The binder, a helical miniprotein of 83 residues, covers a patch of helices and loops on the bacterial tRNA threonylcarbamoyladenosine biosynthesis protein TsaE. Acidic side chains lie there alongside a tryptophan, phenylalanines and prolines. All structures and binding effects described here are computed, not measured.

Target sequence: MAGTRVSGARRRLDLADMAATEALAARFAKGACAGDVLALSGVLGAGKTAFARAFIQAAARDAGLGEQEVPSPTFTLVQGYAVGGLTIHHFDLYRLTAPEEAWELGIEDAFSGGVSLIEWPDRLGDFLPPERAEIALFPGRTPESRVAEITPFGRWKDRLAALLEDGDG

Starting binder sequence: SKKEIEKELLIIVRRFKNGIDFLVKNGPSEEIFRKYYNAKKKRVNQFLEEHKKMNTPLFEKAKKKVLKLLKELKKELEEVERR

Predicted complex (target, then binder):
Amino acid sequence: MAGTRVSGARRRLDLADMAATEALAARFAKGACAGDVLALSGVLGAGKTAFARAFIQAAARDAGLGEQEVPSPTFTLVQGYAVGGLTIHHFDLYRLTAPEEAWELGIEDAFSGGVSLIEWPDRLGDFLPPERAEIALFPGRTPESRVAEITPFGRWKDRLAALLEDGDG
Amino acid sequence: SKKEIEKELLIIVRRFKNGIDFLVKNGPSEEIFRKYYNAKKKRVNQFLEEHKKMNTPLFEKAKKKVLKLLKELKKELEEVERR
């Protein structure tokens, strides 16, 4: 019974400004654990990198660490962050031309024991983990606003519901 | 150095094992299985040829492990091809 990549119910969130985007990222970071994959899609400038940076900073704060230096991984394709016994891998796969290039980045290790934040995840094709949350970011009605469409796969179906319902964190 | 070569092979072994576990667990397409097998076989064969003079106990142990993983992945690929 090969690969049932069944999504759960998509959730749509209006993010009024950057603070709302950062708050959403912080909610995902709060429960982050080894093996988590967040697939970040959207056009260039839609806020994918800002979401990833906010996630990393929130995870660092939750671990009692100071502000992290979070350079863009556009040319290195991956950047790792050691945060409270957890390793967060921020991938920007825009320049990836074939999935085997990701294997040279050690993506197998990230999927096994780390948290993966993946910009341009479609470049991975079938190698994208079926256990993931897909977060598509779009421009909203104002320059500062965004729309997030979140699609949970596998065990994320229940986990996303709990994450969005737990407003007290 | 011999220590650096040993470390690099251990990283290859770890990544390969994690990749096999991923492929078996998640069942991606036959194409992905085949591409992964071919890429790793090439990487392992090139690495072992490049360092064919290495004979430390740790290197030999890691070499045996990685060759076993190649056989395991080939078996999994053959299983996928029969579907």
């Amino acid at each position: 019974m090969a690969g049932t990549r069944v999504s759960g119910a998509r959730r749509r969130l209006d993010l009024a400004d950057m603070a709302a985007t950062e708050a959403l990222a912080a909610r995902f970071a709060k429960g982050a654990c080894a093996g988590d994959v967040l697939a970040l899609s959207g056009v260039l400038g839609a806020g994918k990198t800002a979401f990833a940076r906010a996630f990393i900073q929130a995870a660092a704060r939750d671990a009692g660490l100071g502000e992290q230096e979070v350079p863009s991984p556009t040319f290195t394709l991956v950047q790792g962050y050691a945060v409270g016994g957890l390793t967060i891998h921020h991938f920007d796969l825009y320049r990836l031309t074939a999935p085997e290039e990701a294997w040279e980045l050690g993506i197998e290790d990230a999927f096994s024991g780390g948290v993966s934040l993946i910009e341009w995840p479609d470049r991975l094709g079938d190698f994208l983990p079926p256990e993931r949350a897909e977060i598509a970011l779009f421009p909203g009605r104002t320059p500062e606003s965004r729309v997030a469409e979140i699609t949970p796969f596998g065990r994320w179906k229940d986990r996303l519901a709990a994450l969005l319902e737990d407003g007290d964190g | 150095s011999k220590k650096e070569i040993e470390k690099e092979l251990l990283i290859i072994v770890r990544r390969f094992k994690n990749g096999i576990d991923f492929l078996v667990k998640n069942g991606p397409s036959e194409e992905i299985f085949r591409k992964y097998y071919n890429a790793k076989k090439k990487r392992v064969n090139q690495f072992l040829e490049e360092h064919k003079k290495m004979n430390t106990p740790l290197f030999e142990k890691a070499k045996k492990k990685v060759l076993k993983l190649l056989k395991e992945l080939k078996k999994e690929l053959e299983e996928v091809e029969r579907r």

Each variant is compared with the parent sequence, the best design up to that point. Changed residues always belong to the binder.

Tyr36Thr/Lys40Arg is predicted to be a large loss for binding. In the parent's second helix, Tyr36 lies against the target's Trp103 and Glu108 and hydrogen-bonds to the latter, while Lys40 forms a salt bridge with the same glutamate. The variant cannot be placed reliably. Arginine keeps the charge, so the missing tyrosine ring is the likelier cause, although the changes are not tested separately.

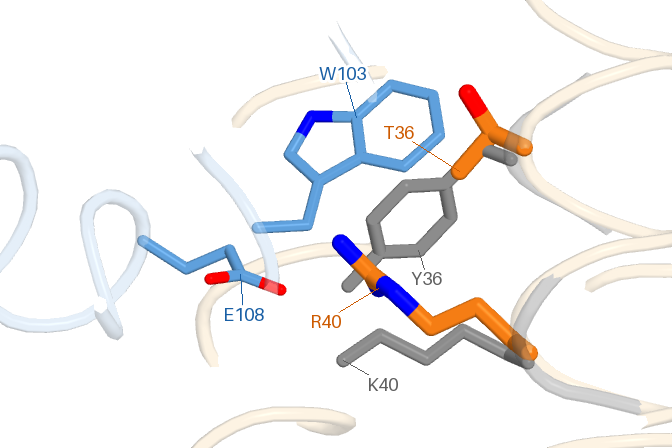
Tyr36Thr/Lys40Arg laid onto the parent's pose near target Trp103 and Glu108, with old side chains gray, new ones orange and target residues blue. Throughout, dashed lines are the polar contacts of just the one model drawn; the text follows the consensus of the predictions, so the two can differ.

Set against the parent sequence, Arg14Phe/Leu23Gln has far inferior predicted binding. Both positions lie in the first helix, where Arg14 pairs with the target's Asp109 and Leu23 rests on its Phe127. No dependable pose emerges, plausibly because one change removes a charge beside an acid and the other puts a polar group against an aromatic ring.

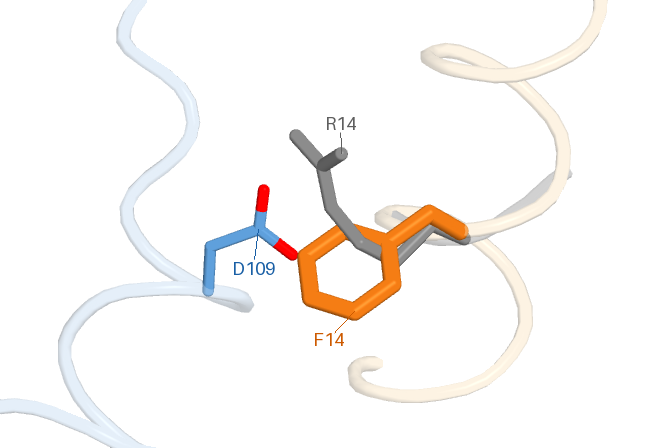
Arg14Phe laid onto the parent's pose beside target Asp109.

Upon Arg15Ala, the modelled complex forms far less readily. Arg15, in the first helix, lies over the target's Gly106 and makes a second salt bridge to Asp109. Alanine has neither the reach nor the charge for this, which probably explains why the variant finds no convincing placement.

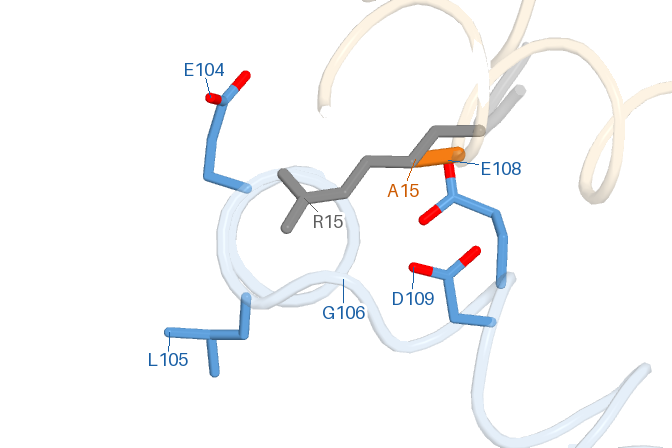
Arg15Ala near target Glu104, Leu105, Gly106, Glu108 and Asp109.

Following Lys35Arg, predicted binding is enhanced. Lys35, in the second helix, contacts only the target's Trp103. Arginine keeps that contact, adds one with Pro99 and forms a salt bridge with Glu100. Its longer reach and flat, charged tip seem to suit a ring with an acid nearby. This variant becomes the parent sequence.

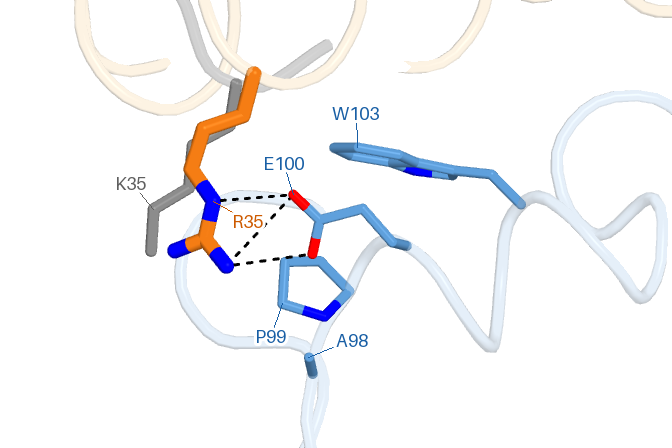
Lys35Arg near target Ala98, Pro99, Glu100 and Trp103.

With Gly19Asn/Ser29Lys in place, predicted binding falls sharply. Gly19, in the first helix, just grazes the target's Glu108, and Ser29, in the following loop, hydrogen-bonds to its Asp126. The variant's position on the target is uncertain. Asparagine may crowd a tight spot, or lysine may be too long to replace the serine's bond.

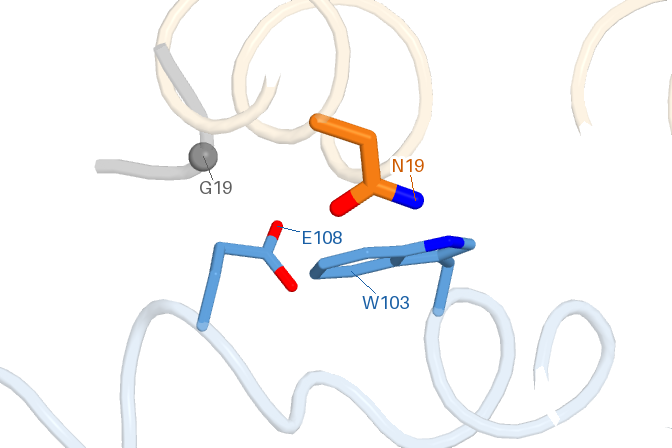
Gly19Asn near target Trp103 and Glu108.

By the calculations, Arg35Lys/Lys40Phe is a heavy loss for binding. It removes the arginine that reaches the target's Pro99 and Glu100, along with the lysine that pairs with Glu108, and no reliable pose remains. The starting design docks with Lys35, which suggests that an uncharged ring at position 40 adds to the damage.

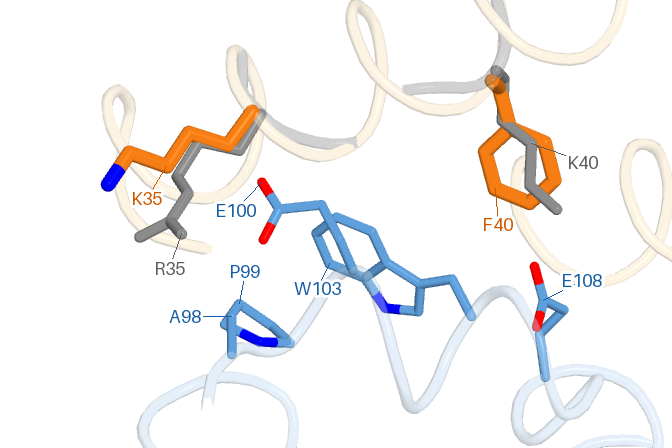
Arg35Lys/Lys40Phe laid onto the parent's pose near target Ala98, Pro99, Glu100, Trp103 and Glu108.

Compared with the parent sequence, Asn18Lys/Arg35Thr is predicted to bind far more weakly. Asn18, in the first helix, nestles against the target's Glu108 and Ser112 and hydrogen-bonds to Asp109 and Ser112. Lysine may fit this niche poorly despite its charge, and threonine is probably too short to span Trp103 and Glu100 as Arg35 does. With no trustworthy pose, the two effects cannot be separated.

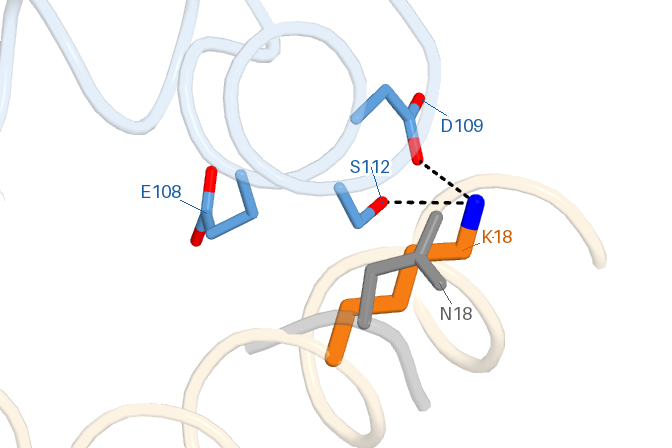
Asn18Lys near target Glu108, Asp109 and Ser112.

Upon Phe22Lys/Pro28Met, the complex is expected to form much less readily. Phe22, in the first helix, sits among the target's Phe111, Phe127 and Pro129, and the loop residue Pro28 rests on its Asp126. The variant has no well-defined binding position. A charge in that nonpolar cluster is probably costly, and losing proline may also loosen the loop.

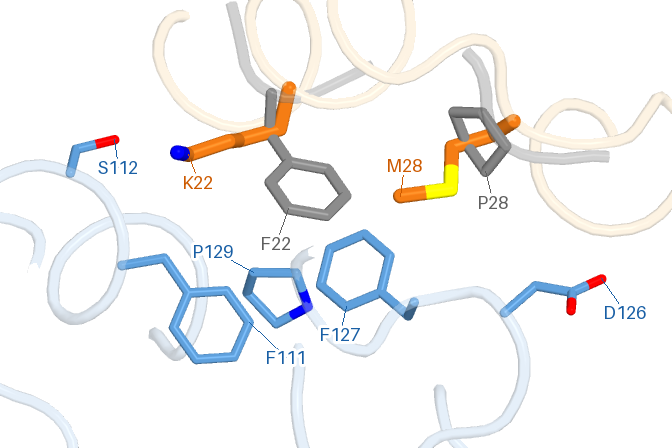
Phe22Lys/Pro28Met near target Phe111, Ser112, Asp126, Phe127 and Pro129.

Following Phe22Leu, modelled binding is reduced. Leucine touches the same three target residues as phenylalanine, but its neighbors shift. The binder's Asn26 gains hydrogen bonds to the backbone of target Asp126 and Leu128, Ser29 bonds to Asp126 through its backbone instead of its side chain, and Asn18 no longer packs against target Ser112. The smaller side chain may fill the cluster less well in this pose.

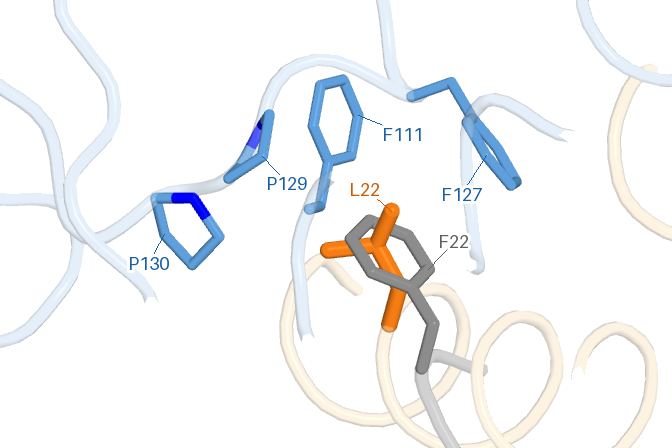
Phe22Leu near target Phe111, Phe127, Pro129 and Pro130.

With Asn26Gln in place, computed binding drops steeply. At the end of the first helix, glutamine keeps asparagine's contact with the target's Pro130 and its backbone hydrogen bond to target Arg5, and adds a bond to the backbone of Asp126. Elsewhere, the binder's Asn18 loses its hydrogen bond to Ser112 and its Ile32 leaves Asp126. The longer side chain may nudge the binder out of position, though these small shifts hardly explain so large a drop.

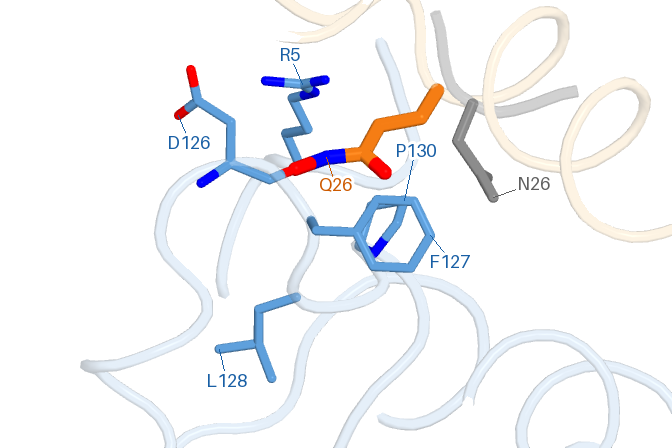
Asn26Gln near target Arg5, Asp126, Phe127, Leu128 and Pro130.

In the models, Arg15Gln/Arg35Lys is a major loss for binding. The salt bridges from these positions to the target's Asp109 and Glu100 both disappear. Gln15 only brushes Gly106, Glu108 and Asp109, and Lys35 scarcely reaches Trp103. The binder's Ser29 also loses its hydrogen bond to Asp126. Weakening an anchor on each helix probably loosens the whole interface.

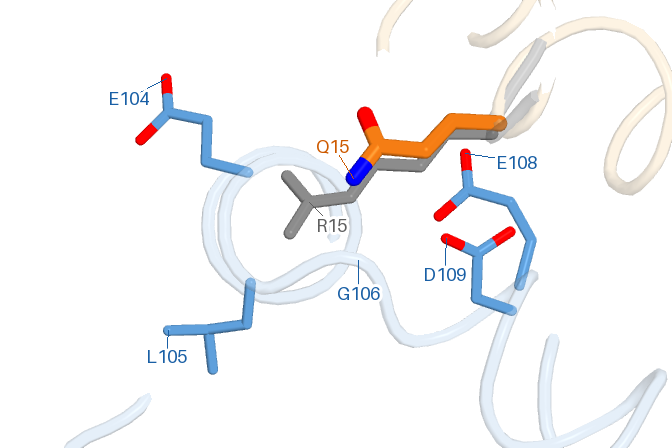
Arg15Gln near target Glu104, Leu105, Gly106, Glu108 and Asp109.

Next to the parent sequence, Arg15His has inferior predicted binding. Histidine still lies over the target's Gly106 and contacts Asp109, but a hydrogen bond replaces the salt bridge. This partial substitution may be why it costs less than alanine, while still falling short of a fully charged arginine.

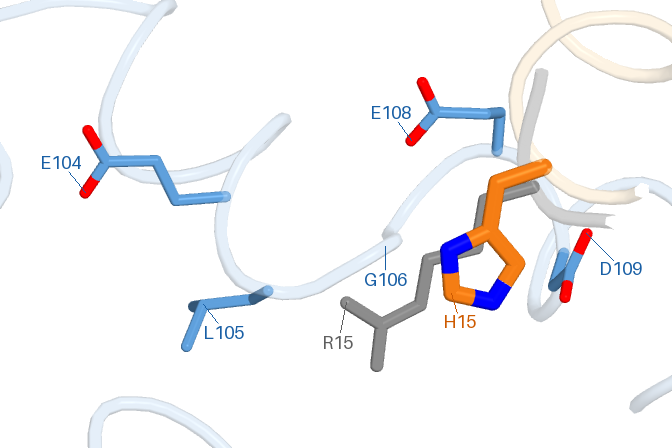
Arg15His near target Glu104, Leu105, Gly106, Glu108 and Asp109.

Upon Arg14Asn/Lys40Val, the predicted complex forms far less readily. The parent's salt bridges from these positions go to the target's Asp109 and Glu108, and neither short, neutral replacement can make one. The variant cannot be docked with confidence, consistent with this acidic pair needing positive partners.

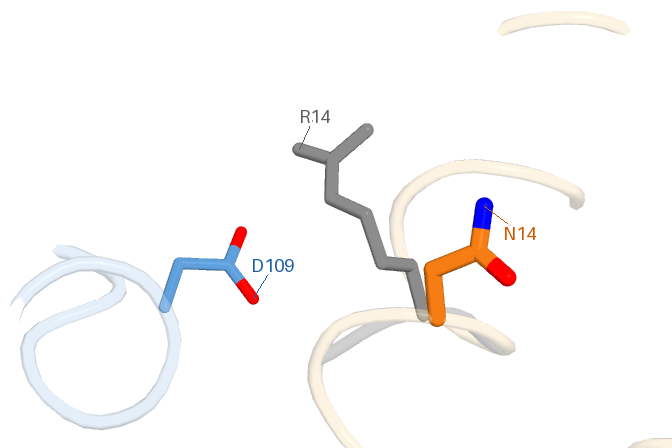
Arg14Asn laid onto the parent's pose beside target Asp109.

Following Phe22Leu/Asn55Lys, computed binding is enhanced. Leu22 now rests on the target's Glu108 and Phe111, giving up phenylalanine's contacts with Phe127 and Pro129. The binder's Ile32 moves from Asp126 onto Phe127, Ser29 adds a backbone hydrogen bond to Asp126, and Asn18 loses its bond to Ser112. Phe22Leu alone is unfavorable in the same parent, so Asn55Lys appears to make the difference. Yet neither residue at this loop position makes steady contact with the target, and the contacts do not explain its effect. Added positive charge or an altered loop might contribute. This variant becomes the parent sequence.

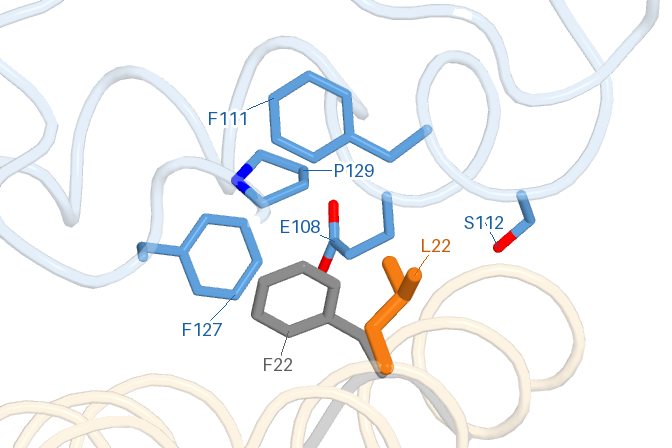
Phe22Leu near target Glu108, Phe111, Ser112, Phe127 and Pro129.

With Phe16Ile/Pro28Ser in place, predicted binding falls. Position 16, in the first helix, has no lasting target contact either way. Ser28 replaces proline's packing on the target's Asp126 with a hydrogen bond to that residue's backbone. The binder's Leu22 shifts from Glu108 to Phe127, Ile32 leaves Phe127, and Arg14 and Asn18 adjust their contacts. A more flexible loop or altered packing within the binder could be responsible.

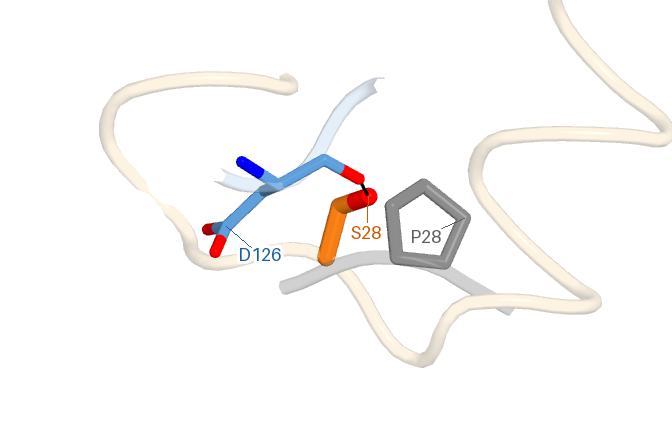
Pro28Ser beside target Asp126.

As modelled, Gln46Ser/Leu58Lys makes essentially no difference to binding. These positions, in the second and third helices, make no persistent contact with the target before or after, which probably explains the tolerance. The parent sequence is kept.

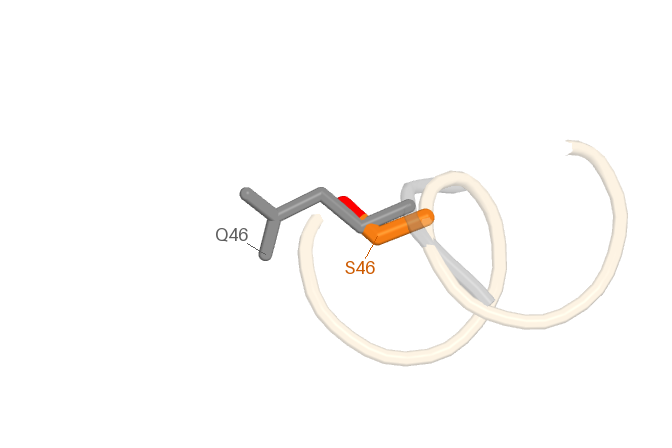
Gln46Ser, with no target residue close enough to be drawn.

The best design carries Phe22Leu/Lys35Arg/Asn55Lys. It has a confidently modelled interface and is predicted to bind far better than the starting design.

Final binder sequence: SKKEIEKELLIIVRRFKNGIDLLVKNGPSEEIFRRYYNAKKKRVNQFLEEHKKMKTPLFEKAKKKVLKLLKELKKELEEVERR

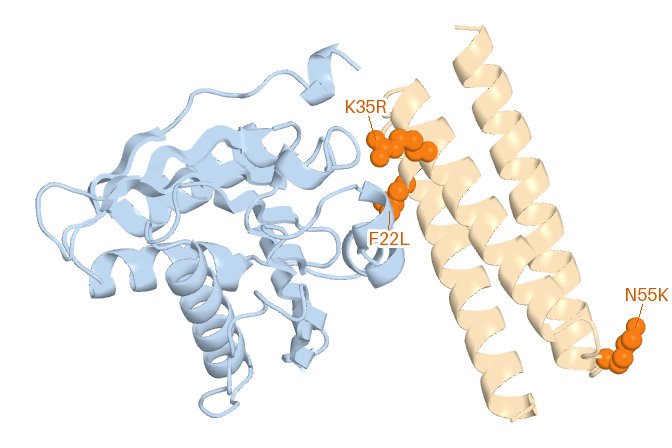
The whole final complex, with the target pale blue, the binder pale orange and side chains that differ from the start as orange spheres.

The predictions favor a binder that meets this target's acids with long, positive side chains: Arg14 and Arg15 at Asp109, Lys40 at Glu108, and Arg35 at Glu100. Single changes support arginine at positions 15 and 35, while the evidence for 14 and 40 comes from paired changes. The target's Trp103 is covered by the binder's Arg35, Tyr36 and Ala39, and its Phe111 and Phe127 by the nonpolar Leu22, Leu23 and Ile32. Leucine at 22 is favored over phenylalanine only together with Lys55.

Compact residues complete the preferred interface, with the binder's Asn18 at target Asp109 and Ser112, Asn26 at Pro130, and Pro28 and Ser29 at Asp126. The models argue against removing salt bridges, placing polar or charged groups against the phenylalanines, and lengthening these compact side chains, even when doing so adds a hydrogen bond.